Student: The binder covers a stretch of an M48 family metallopeptidase from Eubacteriales, running from arginine-bearing strands across a loop and onto neighboring helices. How do replacements in this 82-residue minibinder change its fit?

Target: MRSWEDKNSMKKFTETEIAELKKLAKKYIPGRVAYYAALIPVSYGRIAIRCQKTRWGSCSQKGNLNFNCLLMKLPPEIIDYVVVHELCHRLQMNHSRLFWAEVEKVLPDYKKRRKWLKEFRF

Starting binder: SEEERERARERAFRLLRRFRRRDQRSARRFNRRSARLSPGARRRLERRHQAAVRAGRSRMYRLAAAIGGLDDDEIGDVLNPL

Modelled complex:
């Protein structure tokens, strides 16, 4: 099994670049979260932008959302997929067919976006 | 001590990863079982599955925090991977 780090190494980015990506993500991602949260609909807690080497995003039990600043290097439709994915965990906590049904309601083409992200390398 | 704290955190992360694997298997089992059911029976299985998932995850959040001092974000990072 490949680790997230093997595919998306943070070593490729300077501290300055990371700071810029973090700033961009903090400006851009909350609007996308609010937009999709209204469509699903679901509530959520705080949004945090992180640049850790573990995940593209996550959703805690309390509904707090975390997003990797490296998302800002990805196409907008892929950023949206990650946002929708994390918000749908507010309805379905694991990746059963019920979870993917919720994602599909919002993003009928989610399979293409998911495939793109699985295959993406920096 | 700091060493004891770090070992406790490592134990908590291992517990979470093990739970995640079991949770993934549970989701696959649910998919197979629900596919064979009538609409009414499917809805009942869905409710039972969601309740079990919620209960198991709630327990895991409490346990990981107690064992390793992990916060909500750290636990969520393991349990909701993308």
């Amino acid at each position: 099994m490949r680790s997230w780090e093997d595919k998306n190494s943070m070593k490729k980015f300077t501290e300055t670049e990371i700071a810029e990506l973090k700033k961009l993500a903090k400006k851009y991602i909350p609007g996308r979260v609010a937009y999709y949260a209204a469509l699903i609909p679901v509530s959520y807690g705080r949004i945090a932008i992180r640049c850790q080497k573990t995940r593209w995003g996550s959703c805690s039990q309390k509904g707090n959302l975390n997003f990797n600043c490296l998302l800002m290097k990805l196409p907008p439709e892929i950023i949206d997929y990650v946002v929708v994915h994390e918000l749908c965990h507010r309805l379905q906590m694991n990746h059963s067919r019920l979870f993917w049904a919720e994602v599909e309601k919002v993003l009928p083409d989610y399979k293409k976006r998911r495939k793109w992200l699985k295959e993406f390398r920096f | 001590s700091e060493e004891e704290r770090e070992r406790a955190r490592e134990r908590a992360f291992r517990l979470l990863r093990r739970f995640r694997r079991r949770d993934q298997r549970s989701a696959r089992r649910f998919n197979r079982r629900s596919a064979r059911l009538s609409p009414g029976a499917r809805r009942r299985l869905e409710r039972r599955h969601q309740a079990a998932v919620r209960a198991g995850r709630s327990r895991m959040y409490r346990l990981a925090a107690a064992i390793g001092g992990l916060d909500d974000d750290e636990i969520g990072d393991v349990l909701n991977p993308l």

Tutor: The structures and outcomes we discuss are computed predictions, plausible but unconfirmed by measurement. Each design alters the baseline, meaning the best binder so far.

Student: What does N31D+N80S do?

Tutor: It ranks higher and becomes the baseline. In helix 1, D31 keeps asparagine's contacts with target S96 and R97, and its negative charge may suit that arginine. In the binder's tail, S80 trades contact with target H89 for S58, keeps a hydrogen bond to C59 and adds one from its backbone to R55. Either replacement could be responsible.

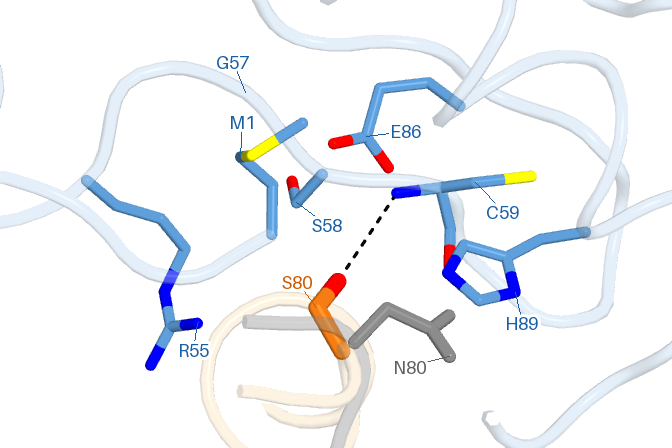
N80S is shown with the old side chain gray, the new one orange, and target residues including R55, S58, C59 and H89 blue. In every panel, a dashed line is a polar contact in that particular model; a bond that most other predictions lack is treated as absent in the text.

Student: And D31R?

Tutor: That is a large predicted loss. The aspartate rests against target S96 and R97, whereas the arginine variant cannot be placed reliably. Repulsion from R97 is a plausible cause, as is added bulk.

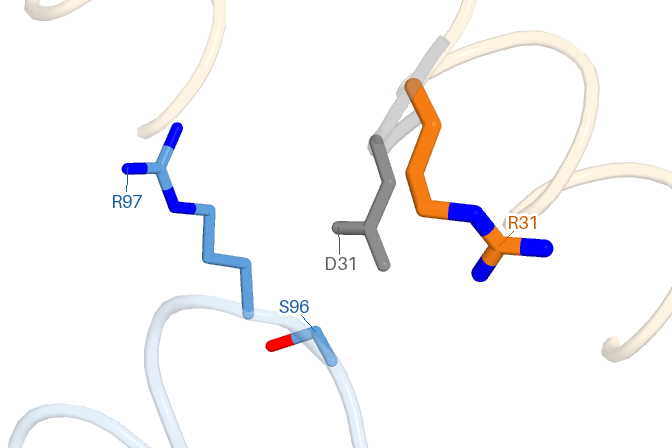
D31R is shown beside target S96 and R97.

Student: What about D31Y+D73S?

Tutor: It ranks far lower, again without a dependable binding position. It removes both the acid beside target R97 and the helix 3 acid that forms a salt bridge with target R46 and a hydrogen bond to N66. Their effects cannot be separated.

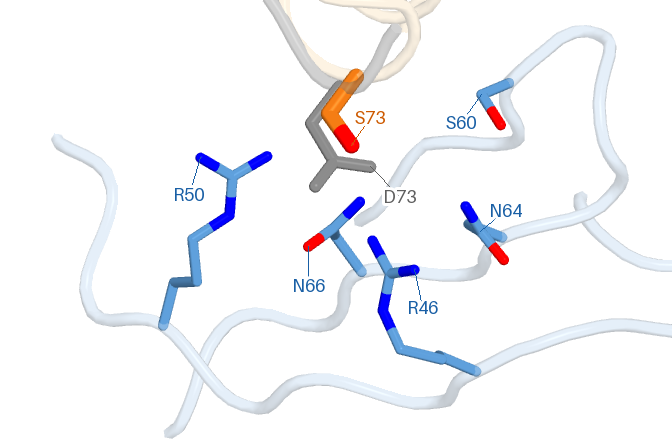
D73S, overlaid on the earlier design's pose, appears near target R46, R50 and N66.

Student: How does R57E+D77L fare?

Tutor: It is expected to hurt badly. In helix 2, E57 still touches target M93 but lacks arginine's hydrogen bond to its backbone. In helix 3, L77 lies against target Q52 and R55, giving up a salt bridge to R50 and a hydrogen bond to S58. Leucine probably suits this polar patch poorly, though E57 may contribute.

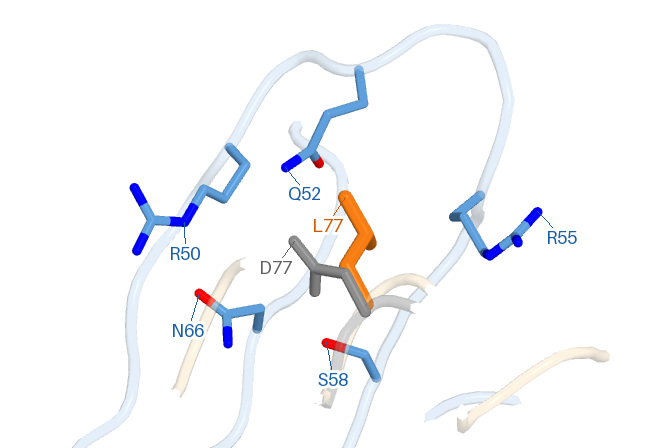
D77L is shown among target R50, Q52, R55 and S58.

Student: What happens with Q24E+H49Y?

Tutor: This brings a predicted gain, and both replacements join the baseline. Position 24 in helix 1 has no consistent target contact before or after. In helix 2, histidine only grazes target N94 and S96, while the longer tyrosine hydrogen bonds to N94. That bond is a possible explanation, but neither replacement is tested alone.

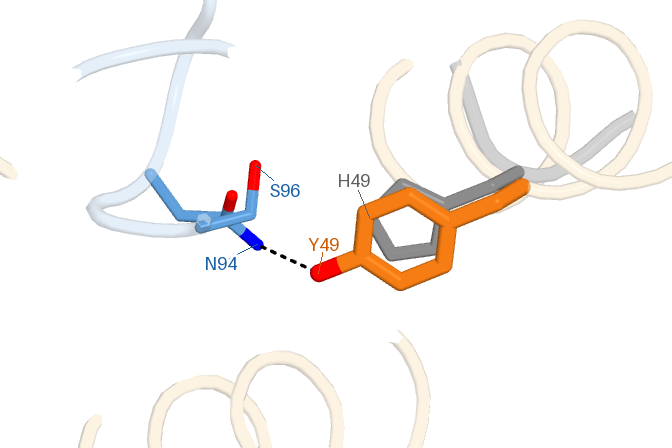
H49Y is shown with target N94 and S96.

Student: And D77L+L82R?

Tutor: The pair ranks lower. In this baseline, D77 pairs with target R50 and R55, which uncharged leucine cannot do. The binder's terminal L82 nestles against target W56, Y81, V82 and H85. Arginine abandons that largely hydrophobic patch and sits by target R55 and K7, both positive like itself. Each replacement looks chemically mismatched.

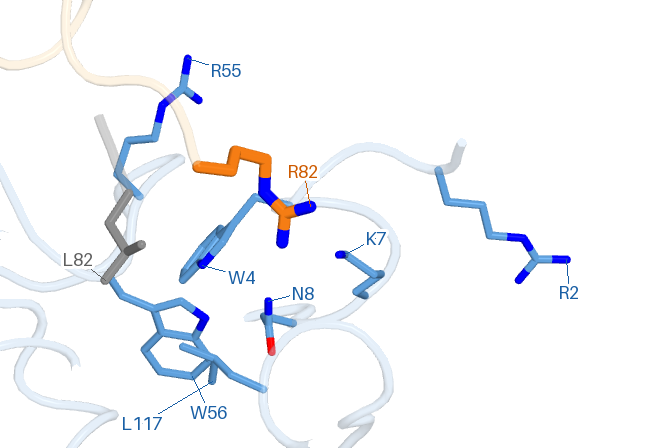
L82R appears with target residues including K7, R55 and W56.

Student: What does E46H do?

Tutor: The predicted loss is large. This helix 2 position touches target L98 either way, but only the glutamate forms a salt bridge with R97. With just one replacement involved, this suggests that the charge pairing matters.

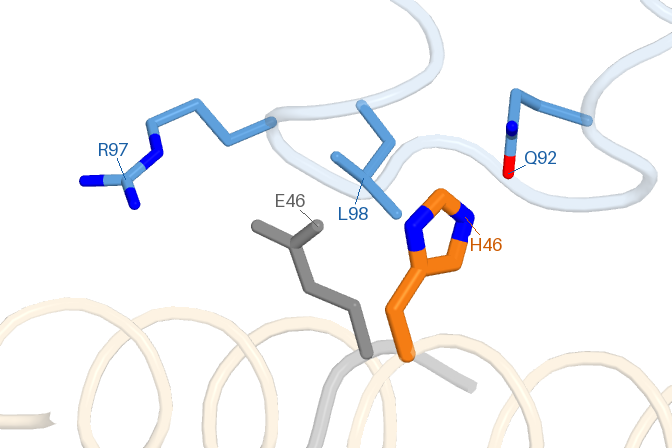
E46H is shown near target Q92, R97 and L98.

Student: How about Y61Q?

Tutor: It ranks about level, so the baseline keeps tyrosine. In helix 2, the new glutamine still leans on the target's Q61 but loses the hydrogen bond to its backbone. Binder D72 picks up a bond to that backbone, perhaps compensating.

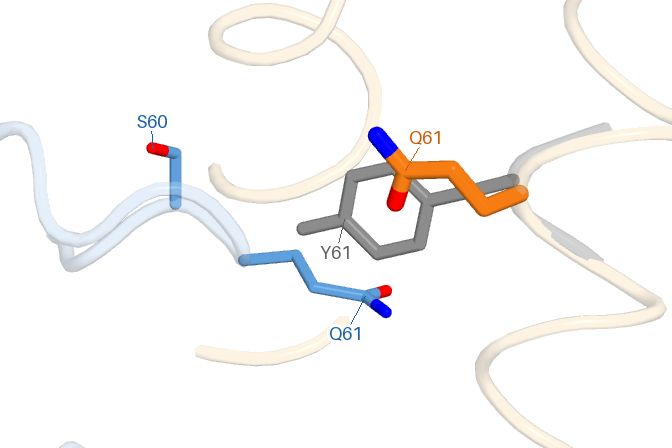
Binder replacement Y61Q is shown beside target S60 and Q61.

Student: And D72E?

Tutor: It is expected to hurt. The longer helix 3 acid keeps its hydrogen bond to target S60 and adds one to the backbone of K62. Elsewhere, however, binder E46 loses its salt bridge to target R97, and the tail loses some packing. The extra length may shift the binder, so a local addition could carry a distant cost.

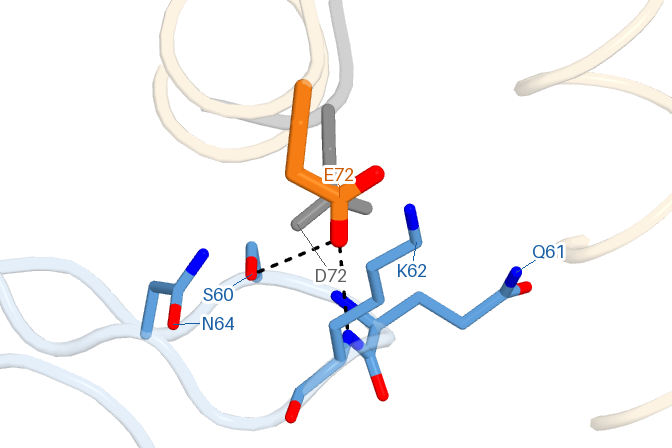
D72E is shown with target S60, Q61, K62 and N64.

Student: What comes of R57H?

Tutor: It is expected to help, and H57 enters the baseline. Histidine stays against target M93 without arginine's hydrogen bond, so that bond appears dispensable. Binder S80 also gains a backbone-to-backbone bond with target C59. A compact ring may let the binder settle better, although the local contacts do not explain the gain.

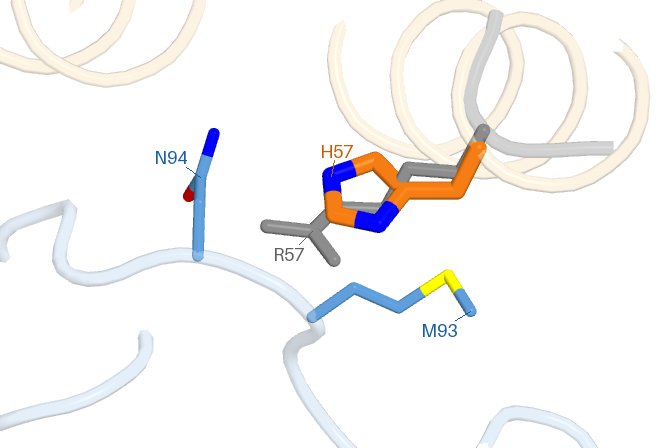
R57H is shown next to target M93 and N94.

Student: What about A27V+E46D?

Tutor: The ranking is essentially unchanged, and neither is kept. In helix 1, valine extends alanine's contact with target S96 to N94 and H95. D46 preserves the salt bridge to target R97 and the contact with L98, which fits the idea that charge matters more than length there.

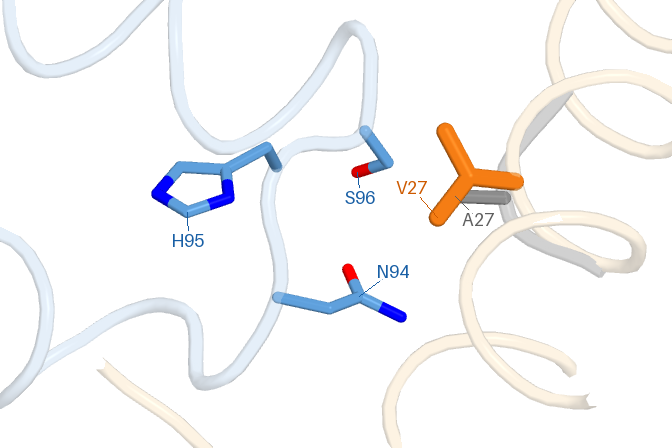
A27V is shown against target N94, H95 and S96.

Student: And L79I?

Tutor: There is no clear predicted gain or loss, so leucine stays. It merely brushes target M93 from helix 3, and isoleucine makes no lasting contact. This position seems to contribute little directly.

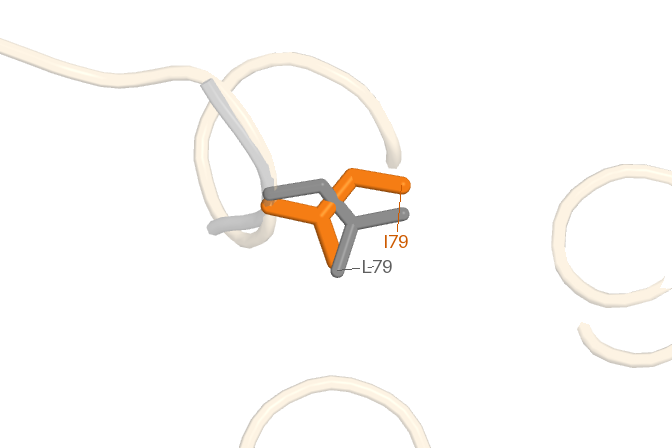
L79I is shown with no target residue near enough to draw.

Student: How does A27Q+D73Y compare?

Tutor: It ranks lower. Q27 adds hydrogen bonds to the target backbone at H95 and S96. Y73 spreads over target A48, R50, N64 and N66 but forfeits the salt bridge to R46, and binder D77 loses its bridge to target R50. The new contacts may not repay the lost charge pairs, though Q27 could also be at fault.

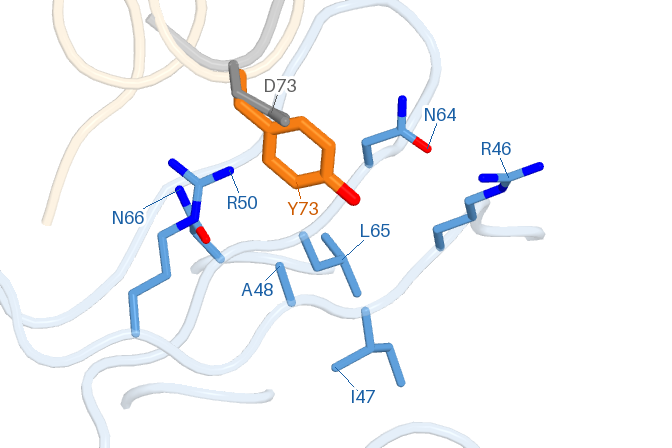
D73Y appears among target R46, A48, R50, N64 and N66.

Student: What does F30R+G76L give?

Tutor: A large predicted loss, with no trustworthy placement of the binder. In the baseline, F30 in helix 1 covers target S96 and L98, and G76 in helix 3 skims the target strand from S58 to S60. Arginine would bring positive charge near target R97, and leucine might crowd the strand. Either could disrupt the fit.

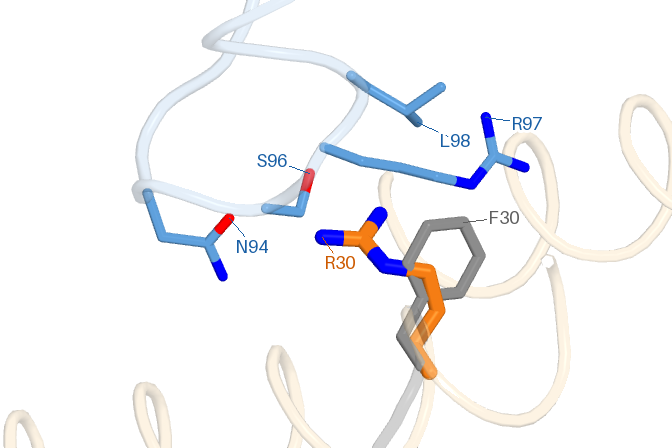
F30R, overlaid on the earlier design's pose, appears near target N94, S96, R97 and L98.

Student: And S34R+G76K?

Tutor: Together they are expected to hurt. In helix 1, serine hydrogen bonds to target R97, which the new arginine hardly reaches, and the salt bridge from binder E46 disappears too. K76 makes fuller contact with the target strand than glycine and bonds to target N66. Disturbance around R97 may outweigh this, or lysine's bulk may itself be costly.

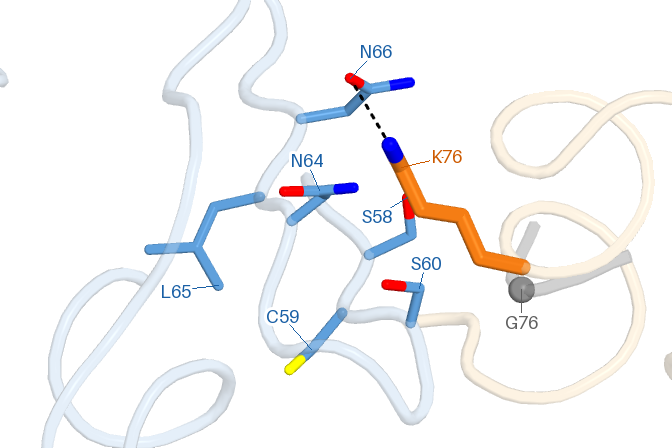
G76K is shown with target S58, C59, S60 and N66.

Student: What happens with S80N?

Tutor: It ranks about the same, so serine remains. The restored asparagine keeps the backbone bond to target C59 and the contact with H89, adding a bond to the backbone of M93. This tolerance hints that N31D drives the earlier joint gain, though the baseline now differs.

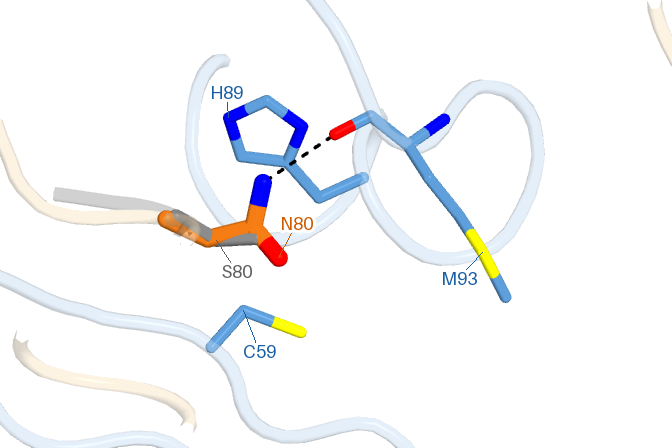
S80N is shown near target C59, H89 and M93.

Student: How about A27I+R42D?

Tutor: That design ranks far lower. I27 touches target S96 as alanine does. In helix 2, D42 removes a positive charge near target R97 but makes no stable contact itself. Binder D31 and Y49 gain interactions with R97, while binder F30 comes away from target S96 and L98, and binder D23 stops packing against target N94. Helix 1 may be displaced, by either replacement or both.

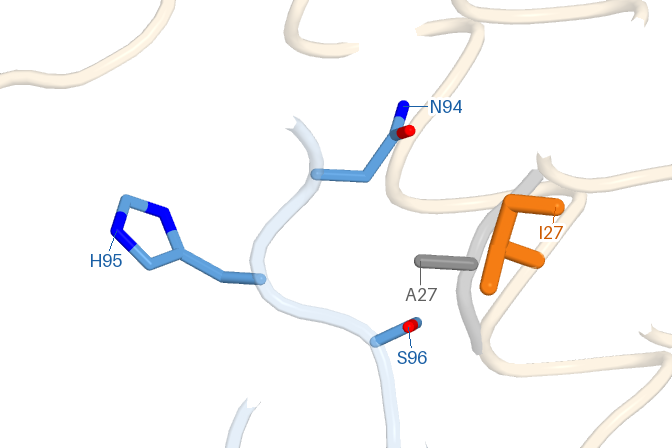
A27I is shown beside target N94, H95 and S96.

Student: Which design is best overall?

Tutor: The one carrying Q24E+N31D+H49Y+R57H+N80S. It ranks far higher than the start, and its interface is predicted with confidence.

Final binder: SEEERERARERAFRLLRRFRRRDERSARRFDRRSARLSPGARRRLERRYQAAVRAGHSRMYRLAAAIGGLDDDEIGDVLSPL

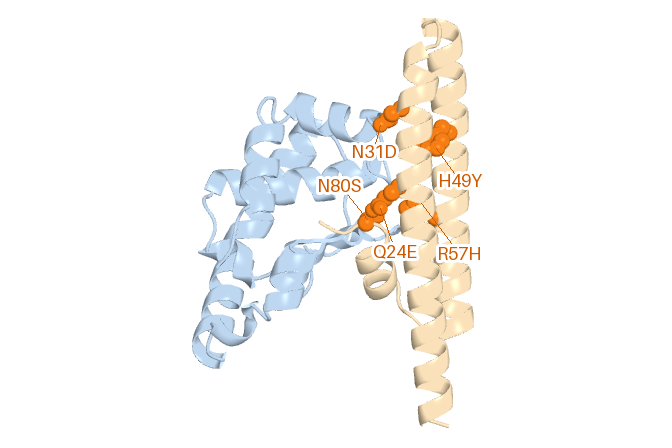
The final complex shows the target in pale blue and the binder in pale orange, with side chains that differ from the start as orange spheres.

Student: So what does this target want from a binder?

Tutor: The predictions favor acids facing its arginines: binder D31 and an acid at 46 near target R97, D73 opposite target R46, and D77 opposite target R50 and R55. Single replacements support positions 31 and 46, while the evidence for 73 and 77 comes from pairs.

They also favor compact histidine at 57 against target M93, and aspartate over glutamate at 72. Paired replacements suggest keeping hydrophobic F30 on target L98, L82 by target V82 and H85, and hydrogen-bonding Y49 and S34 beside target N94 and R97, respectively. Binder positions 61, 79 and 80 tolerate the alternatives tried.

The predictions discourage adding positive charge around target R97 or trading salt bridges for packing. Large side chains at binder positions 27 and 76 also deserve caution, since designs carrying them rank lower even when they add contacts.